# Mutating a minibinder against NADH-quinone oxidoreductase subunit C

The starting design is a 74-residue helical minibinder that rests its third and fourth helices against NADH-quinone oxidoreductase subunit C from Thermoprotei. All structures and binding outcomes here come from computation, and none has been measured.

Target sequence: MVVGMSKVLDFLRSLGLTQLESKQPRRYVFEVSADRLREVIAGLIRVNENLYVSAISGVDYVSEGFIEVNYCLWVVDEKLMVILKVRVPRESPKIPTIYDLIPGALNSELEVYDLLGVVLEGNDRLRRGFLVPSEVASQGLFPLRKDFKV

Starting binder: SDYFYYILENLNDELSEIFKKMIEAAENGDLEEADEYLIDLAEEYLIDNPYKVGEVQRILKAAALSIYYVAKRR

Computed backbone of the complex, before any changes:
């Protein structure tokens, strides 16, 4: 892809976000703080309405004290993947919901909540047991946390 | 489980290889690497199926459950 011909990438670079390198040629990775996530998503939608959430995944960096949440955004007409990496404190892992901005994000938000305990603030559909069995959920356990025990 | 076999049987060879690497990473406790393969799986599927975002979400739900079952066994 020719740099500067993507409205999505031009927008992201205009925000002063840290861009991380990617070995994948059509993947672009940016760090975004939780309190800026909604404004970034809203801006991306205004720039290109063909933006979709393919996944929201997360990794527990237990020794470093944070959970890193990856918003995997697919730009259909440009065939590129934008990854927004959001780090939140492990002891209070809260990110504002985006499901009101992108309704297709709902299930992915429920998944990352159920697996890692990341609270999507403002998501009125949030519930445990979406993915994990009720006996795991009722104990308050999050299977993708590195201190999870069976 | 039958769920894993269904996913493997319905992925092409390239997607199946990515899925297997994701599971191997999870079995080794490298959840960061497993997450990178999960993202690779989404991207590889979407390159050839750019409008099937709903289908990729179902594939990735299966992938996330597969990682959970590996974690449960540990």
């Amino acid at each position: 892809m020719v740099v500067g011909m993507s409205k999505v990438l031009d927008f992201l670079r205009s925000l002063g976000l840290t861009q991380l390198e990617s070995k994948q040629p059509r993947r672009y990775v940016f760090e975004v703080s939780a309190d800026r996530l909604r404004e970034v998503i809203a801006g991306l939608i205004r720039v290109n309405e063909n933006l979709y959430v393919s996944a929201i995944s997360g990794v527990d960096y237990v020794s470093e004290g944070f959970i890193e949440v990856n918003y995997c955004l697919w730009v259909v007409d440009e065939k590129l993947m934008v990854i927004l990496k959001v780090r939140v404190p492990r002891e209070s892992p809260k990110i504002p919901t985006i499901y009101d901005l992108i309704p297709g994000a709902l299930n992915s938000e429920l998944e990352v909540y159920d697996l890692l305990g990341v609270v999507l603030e403002g998501n009125d559909r949030l519930r445990r047991g979406f993915l994990v069995p009720s006996e795991v959920a009722s104990q308050g356990l999050f299977p993708l946390r590195k201190d999870f025990k069976v | 489980s039958d769920y894993f076999y269904y996913i493997l049987e319905n992925l092409n060879d390239e997607l199946s290889e990515i899925f297997k690497k994701m599971i191997e990473a999870a079995e080794n406790g490298d959840l960061e690497e497993a997450d990178e393969y999960l993202i690779d799986l989404a991207e590889e599927y979407l390159i050839d199926n750019p409008y099937k975002v709903g289908e990729v979400q179902r594939i990735l739900k299966a992938a996330a459950l597969s990682i959970y079952y590996v974690a449960k066994r540990r």

Binder helix 3 lies across the target's strands. Its D35 hydrogen bonds to target S57 and N70, its E36, D40 and E43 form salt bridges with target R27, and its I39 sits against target R27 and C72. In the following loop, the backbone of binder P50 hydrogen bonds to target W74. Helix 4 runs from target Y52 and S54 toward the loop containing L131, P133 and P143.

Each trial mutates the running best, initially this design, and is compared with it.

## Trial 1: I39A and D40Q

I39A with D40Q is predicted to weaken binding sharply. Binder I39 packs against target R27 and C72, while D40 pairs with the R27 charge. The variant has no reliable pose, but removing both bulk and charge plausibly leaves that arginine poorly held.

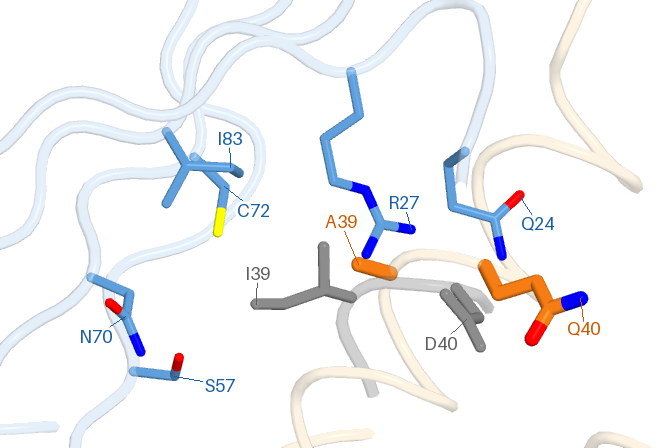
I39A and D40Q overlaid on the earlier pose near target R27 and C72, with old side chains gray, new ones orange and target residues blue. Throughout, dashed lines are the polar contacts of just the one model drawn; the text follows the consensus of the predictions, so the two can differ.

## Trial 2: D35H and V56Y

D35H plus V56Y gives a far poorer predicted binder, which cannot be placed with confidence. Histidine may be unable to reproduce binder D35's hydrogen bonds to target S57 and N70, and tyrosine may be too large where binder V56 meets target S54.

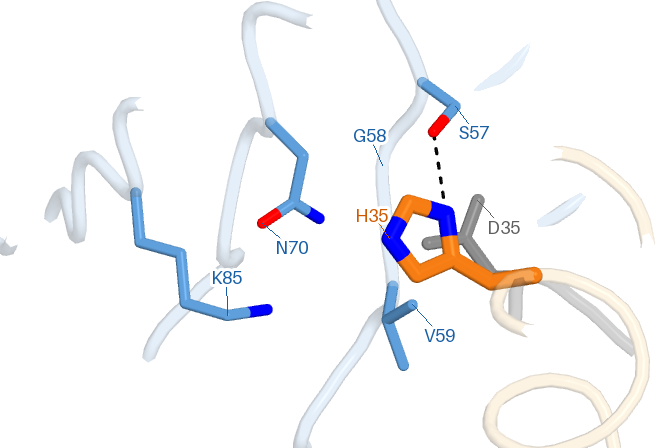
D35H beside target S57, V59 and N70.

## Trial 3: E32M and E36Y

E32M and E36Y together underperform in silico. Binder position 32 keeps its contact with target Y61 but loses V59. Binder Y36 trades the salt bridge to target R27 for a hydrogen bond to Q24, and binder E43 slips off target M81. The new neutral bond may not repay those losses.

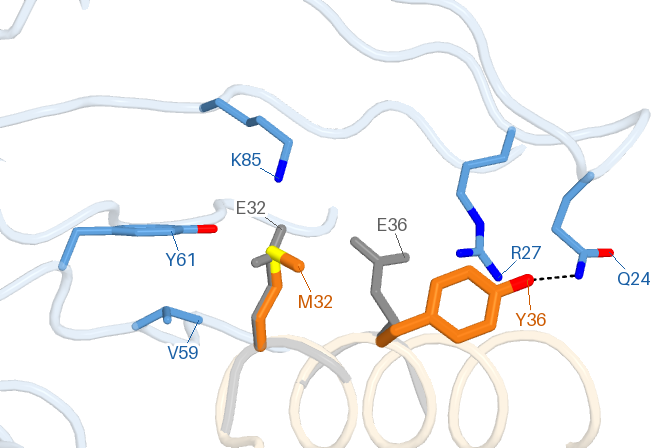
E32M and E36Y with target Q24, R27, V59 and Y61.

## Trial 4: P50S and Q57K

Combining P50S and Q57K is expected to hurt badly. Binder S50 loses proline's contacts with target W74 and K79. Binder K57 reaches target Y52 and still bonds to the G104 backbone, but no longer to that of V53. Binder Y51, V56 and K61 also lose contacts, suggesting a wider loosening.

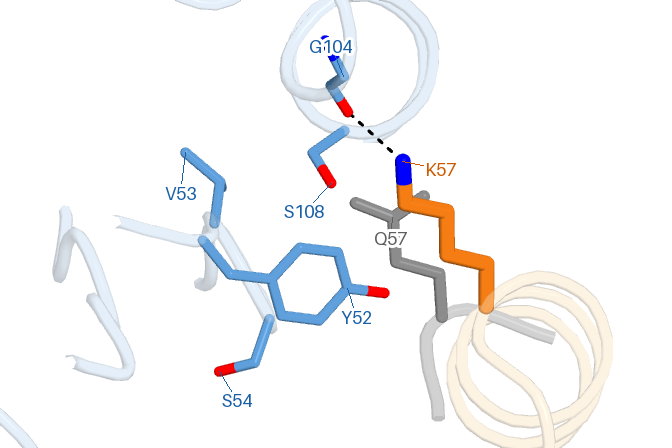
Q57K among target Y52, V53, S54 and G104.

## Trial 5: E32V and L46F

The E32V, L46F variant is predicted to bind much more weakly. The original binder residues rest on target V59 and Y61, and on W74, respectively. Valine may be too short or phenylalanine too bulky, but with no trustworthy pose both are guesses.

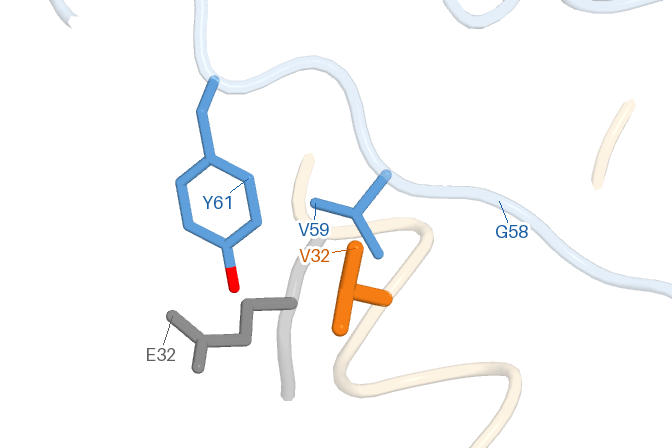
E32V overlaid on the earlier pose by target V59 and Y61.

## Trial 6: D35E and I47V

D35E with I47V is a poorer predicted binder. Binder E35 keeps the hydrogen bonds to target S57 and N70 and adds packing on S57 and G58. Binder position 47 only grazes the target either way. These contacts do not explain the decline.

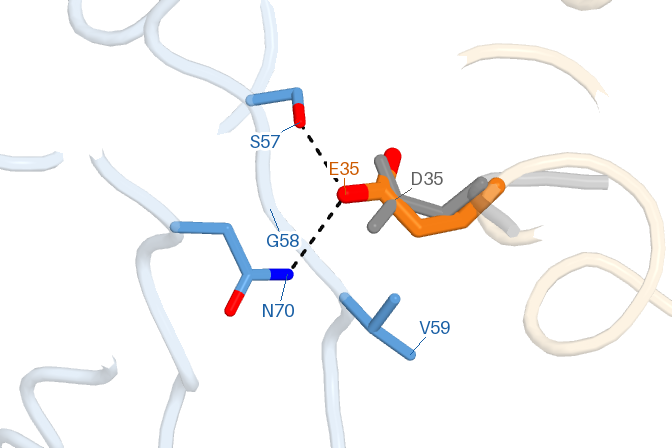
D35E next to target S57, G58, V59 and N70.

## Trial 7: L31W and I39L

Introducing L31W and I39L is predicted to weaken binding. Binder W31 settles on target L144 and K146, improving on leucine's glancing contact. Binder L39, however, keeps target C72 and lets go of R27, so isoleucine's branching may fit better here.

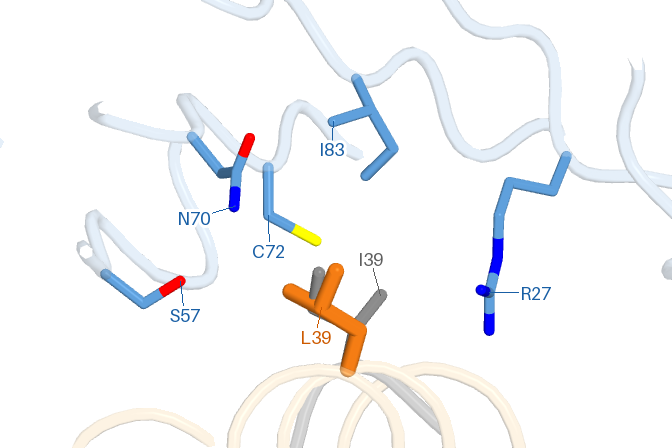
I39L near target R27, C72 and I83.

## Trial 8: Q57H and A71V

Q57H and A71V leave predicted binding about unchanged. Binder H57 keeps the backbone hydrogen bond to target V53 but loses the one to G104, while binder V71 gains packing on target F148. Gains and losses may cancel, and the pair is not kept.

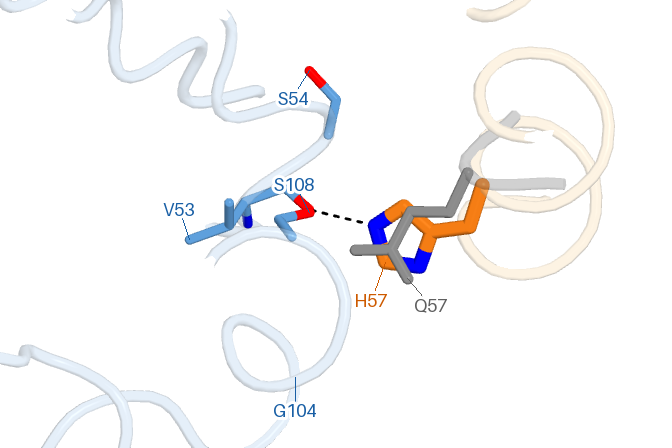
Q57H with target V53, S54 and G104.

## Trial 9: Y51E and K72R

Y51E plus K72R makes little difference in silico. Binder E51 mostly gives up tyrosine's contact with target V76, and binder R72 only brushes target F148, much like the lysine. Both positions appear peripheral, and neither mutation is retained.

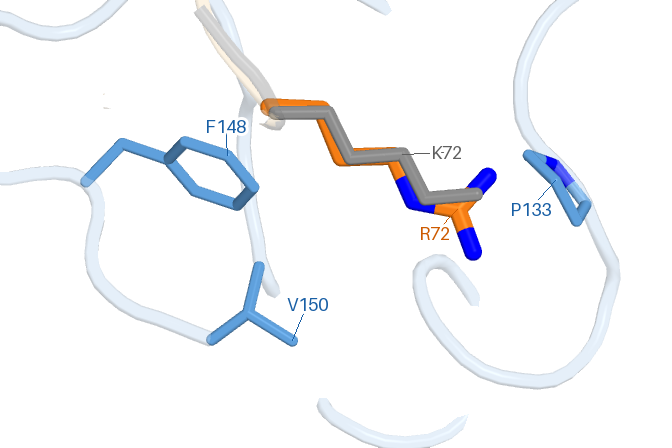
K72R near target F148 and V150.

## Trial 10: I39L and Y68W

Pairing I39L with Y68W is expected to hurt. Binder W68 adds target V132 to tyrosine's contacts with P133 and P143, but binder L39 again loses target R27. Two declines make the leucine suspect, though it is never tested alone.

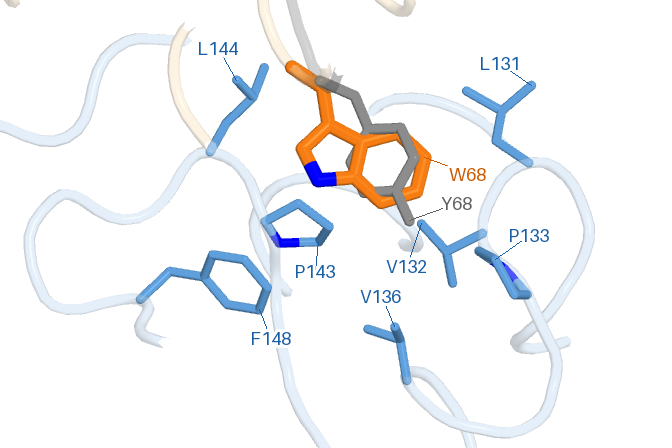
Y68W against target V132, P133 and P143.

## Trial 11: Q57H and V70I

With Q57H and V70I, the design underperforms by a wide margin in silico. Binder H57 again misses target G104, while binder P50 and V56 lose target K79 and S54. Binder position 70 has no consistent target contact before or after. Since Q57H was tolerated alongside A71V, the isoleucine may disturb the binder's own packing, or A71V may have masked a cost.

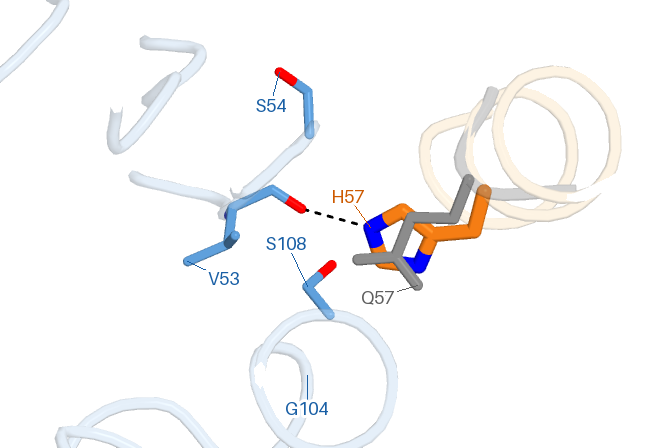
Q57H alongside target V53, S54 and G104.

## Trial 12: Q57N and K61L

Q57N with K61L is predicted to weaken binding greatly, and the pose changes. Binder N57 leaves target V53 and G104 to hydrogen bond with E111 and the I56 backbone. Binder L61 leaves target E111 and lies against L115, L131, V132 and P143. The shorter amide may fail to hold helix 4 in its original position.

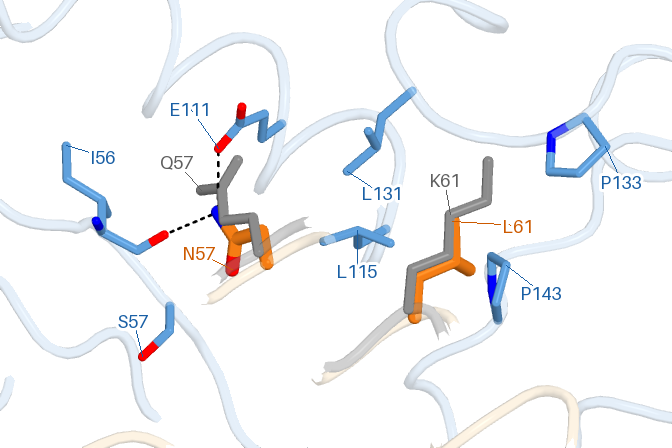
Q57N and K61L near target I56, E111, L115 and L131, with the old binder overlaid on the new pose.

## Trial 13: I47L and L60F

I47L and L60F have no clear effect on predicted binding. Binder position 47 stays marginal, while binder F60 extends leucine's contact with target A55 to I56 and S57. There seems to be room for a ring but little reward, and the starting design remains the running best.

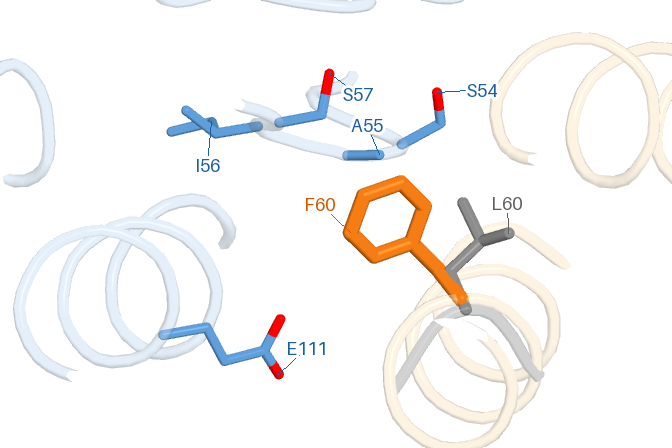
L60F over target A55, I56 and S57.

## Trial 14: K61F and A71V

K61F with A71V is predicted to strengthen binding. Binder F61 keeps lysine's packing on target E111 and L131 and adds F130, while binder V71 presses on target F148, which alanine hardly reached. Both plausibly bury more nonpolar surface. A71V also appeared in a neutral pair, so the credit cannot be cleanly divided. Both mutations enter the running best.

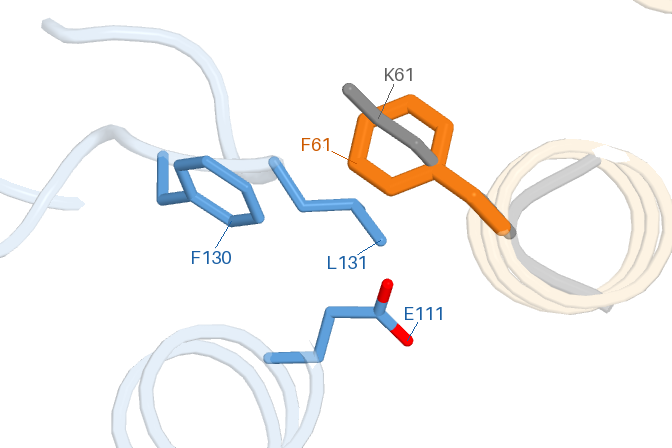
K61F against target E111, F130 and L131.

## Trial 15: V56S and Y68F

V56S plus Y68F is a much poorer predicted binder and adopts another pose. Binder S56 scarcely reaches target S54, where valine packed, and binder F68 moves from target P133 and P143 to F148. Either the lost valine bulk or the missing tyrosine hydroxyl could contribute.

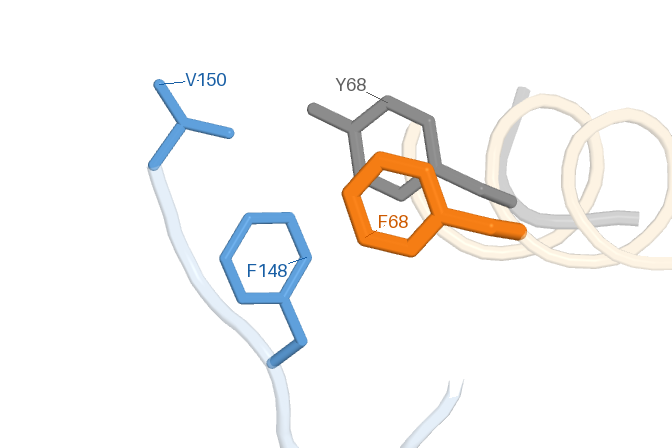
Y68F near target F148 and V150, with the old binder overlaid on the new pose.

## Trial 16: E32R and E36F

E32R and E36F are expected to hurt severely, and no dependable pose emerges. Binder E32 had rested on target Y61, and E36 had paired with target R27. Removing two acids and adding a positive charge probably suits this arginine-bearing face badly.

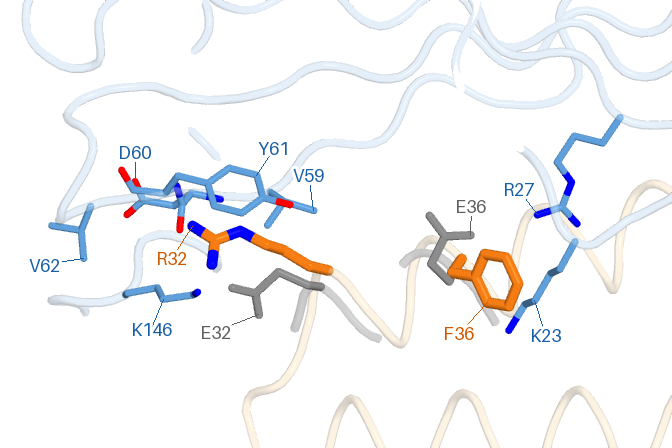
E32R and E36F overlaid on the earlier pose near target R27 and Y61.

## Trial 17: L46I and V53D

The L46I, V53D variant is predicted to bind far more weakly, with its placement uncertain. Binder L46 and V53 had covered target W74 and Y52. Putting a carboxylate against an aromatic ring is the likelier problem, though the change in branching at 46 may also matter.

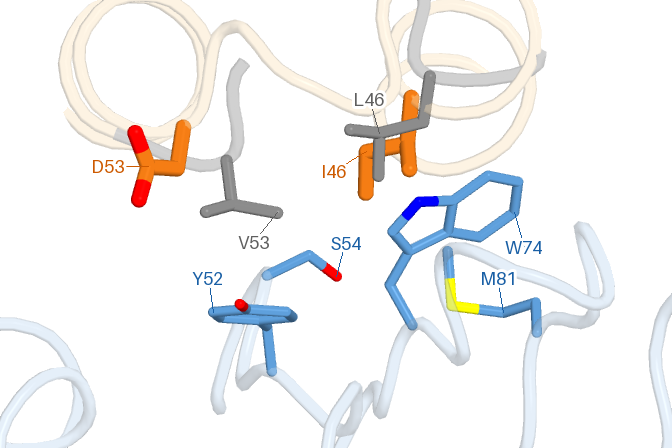
L46I and V53D overlaid on the earlier pose by target Y52 and W74.

## Trial 18: E43Q and V53T

E43Q with V53T performs about the same in silico. Binder Q43 replaces its salt bridge with hydrogen bonds to target R27 and the P25 and R26 backbone, which may compensate. Binder T53, shaped like valine, still packs on target Y52. The running best is unchanged.

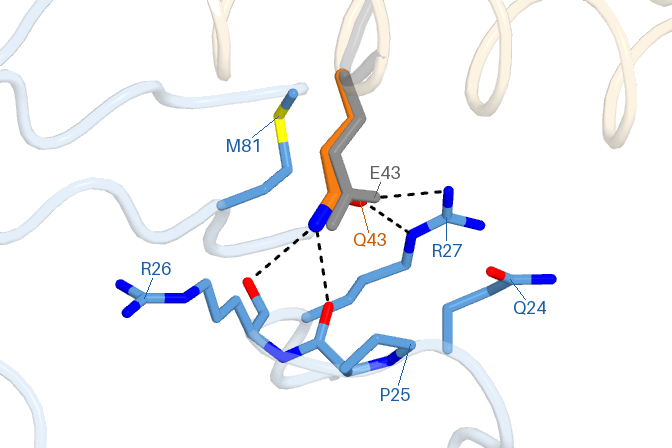
E43Q with target P25, R26, R27 and M81.

## Trial 19: L31Y and A64L

L31Y with A64L is predicted to bind more tightly. Binder Y31 keeps target L144 and adds K146. Binder L64 packs on target E111 and L115, where alanine made only slight contact, and binder I39 gains target I83. The larger side chains probably fill open space, though neither is tested alone. Both are carried forward.

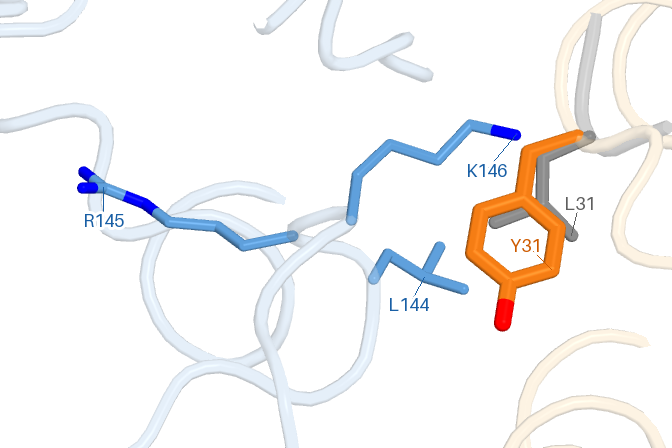
L31Y beside target L144, R145 and K146.

## What the predictions favor

The best design overall carries L31Y, K61F, A64L and A71V. It has a confidently modelled interface and is a far better predicted binder than the start.

Final binder: SDYFYYILENLNDELSEIFKKMIEAAENGDYEEADEYLIDLAEEYLIDNPYKVGEVQRILFAALLSIYYVVKRR

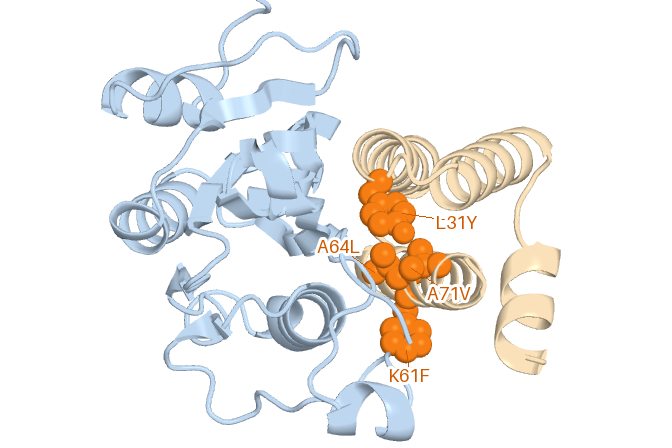
The final complex, with the target pale blue, the binder pale orange and side chains that differ from the start as orange spheres.

On the target's strands, the predictions favor keeping the original chemistry: binder D35 for target S57 and N70, I39 against target R27 and C72, and acids at binder 32, 36 and 40. Binder 43 accepts glutamine as well as glutamate. Further along, they favor binder L46 and P50 at target W74, valine or threonine at binder 53, compact V56, and Q57 bridging the backbone of target V53 and G104.

The predicted gains come from added bulk facing the target's C-terminal part: binder Y31 on target L144 and K146, F61 on F130 and L131, L64 on E111 and L115, and V71 on F148, with binder Y68 retained.

Changes to avoid include stripping acids from around target R27, shrinking or reshaping binder I39, charging binder 53, and replacing binder Q57 with lysine or asparagine. Every trial changes two residues, so these preferences are inferences about individual positions.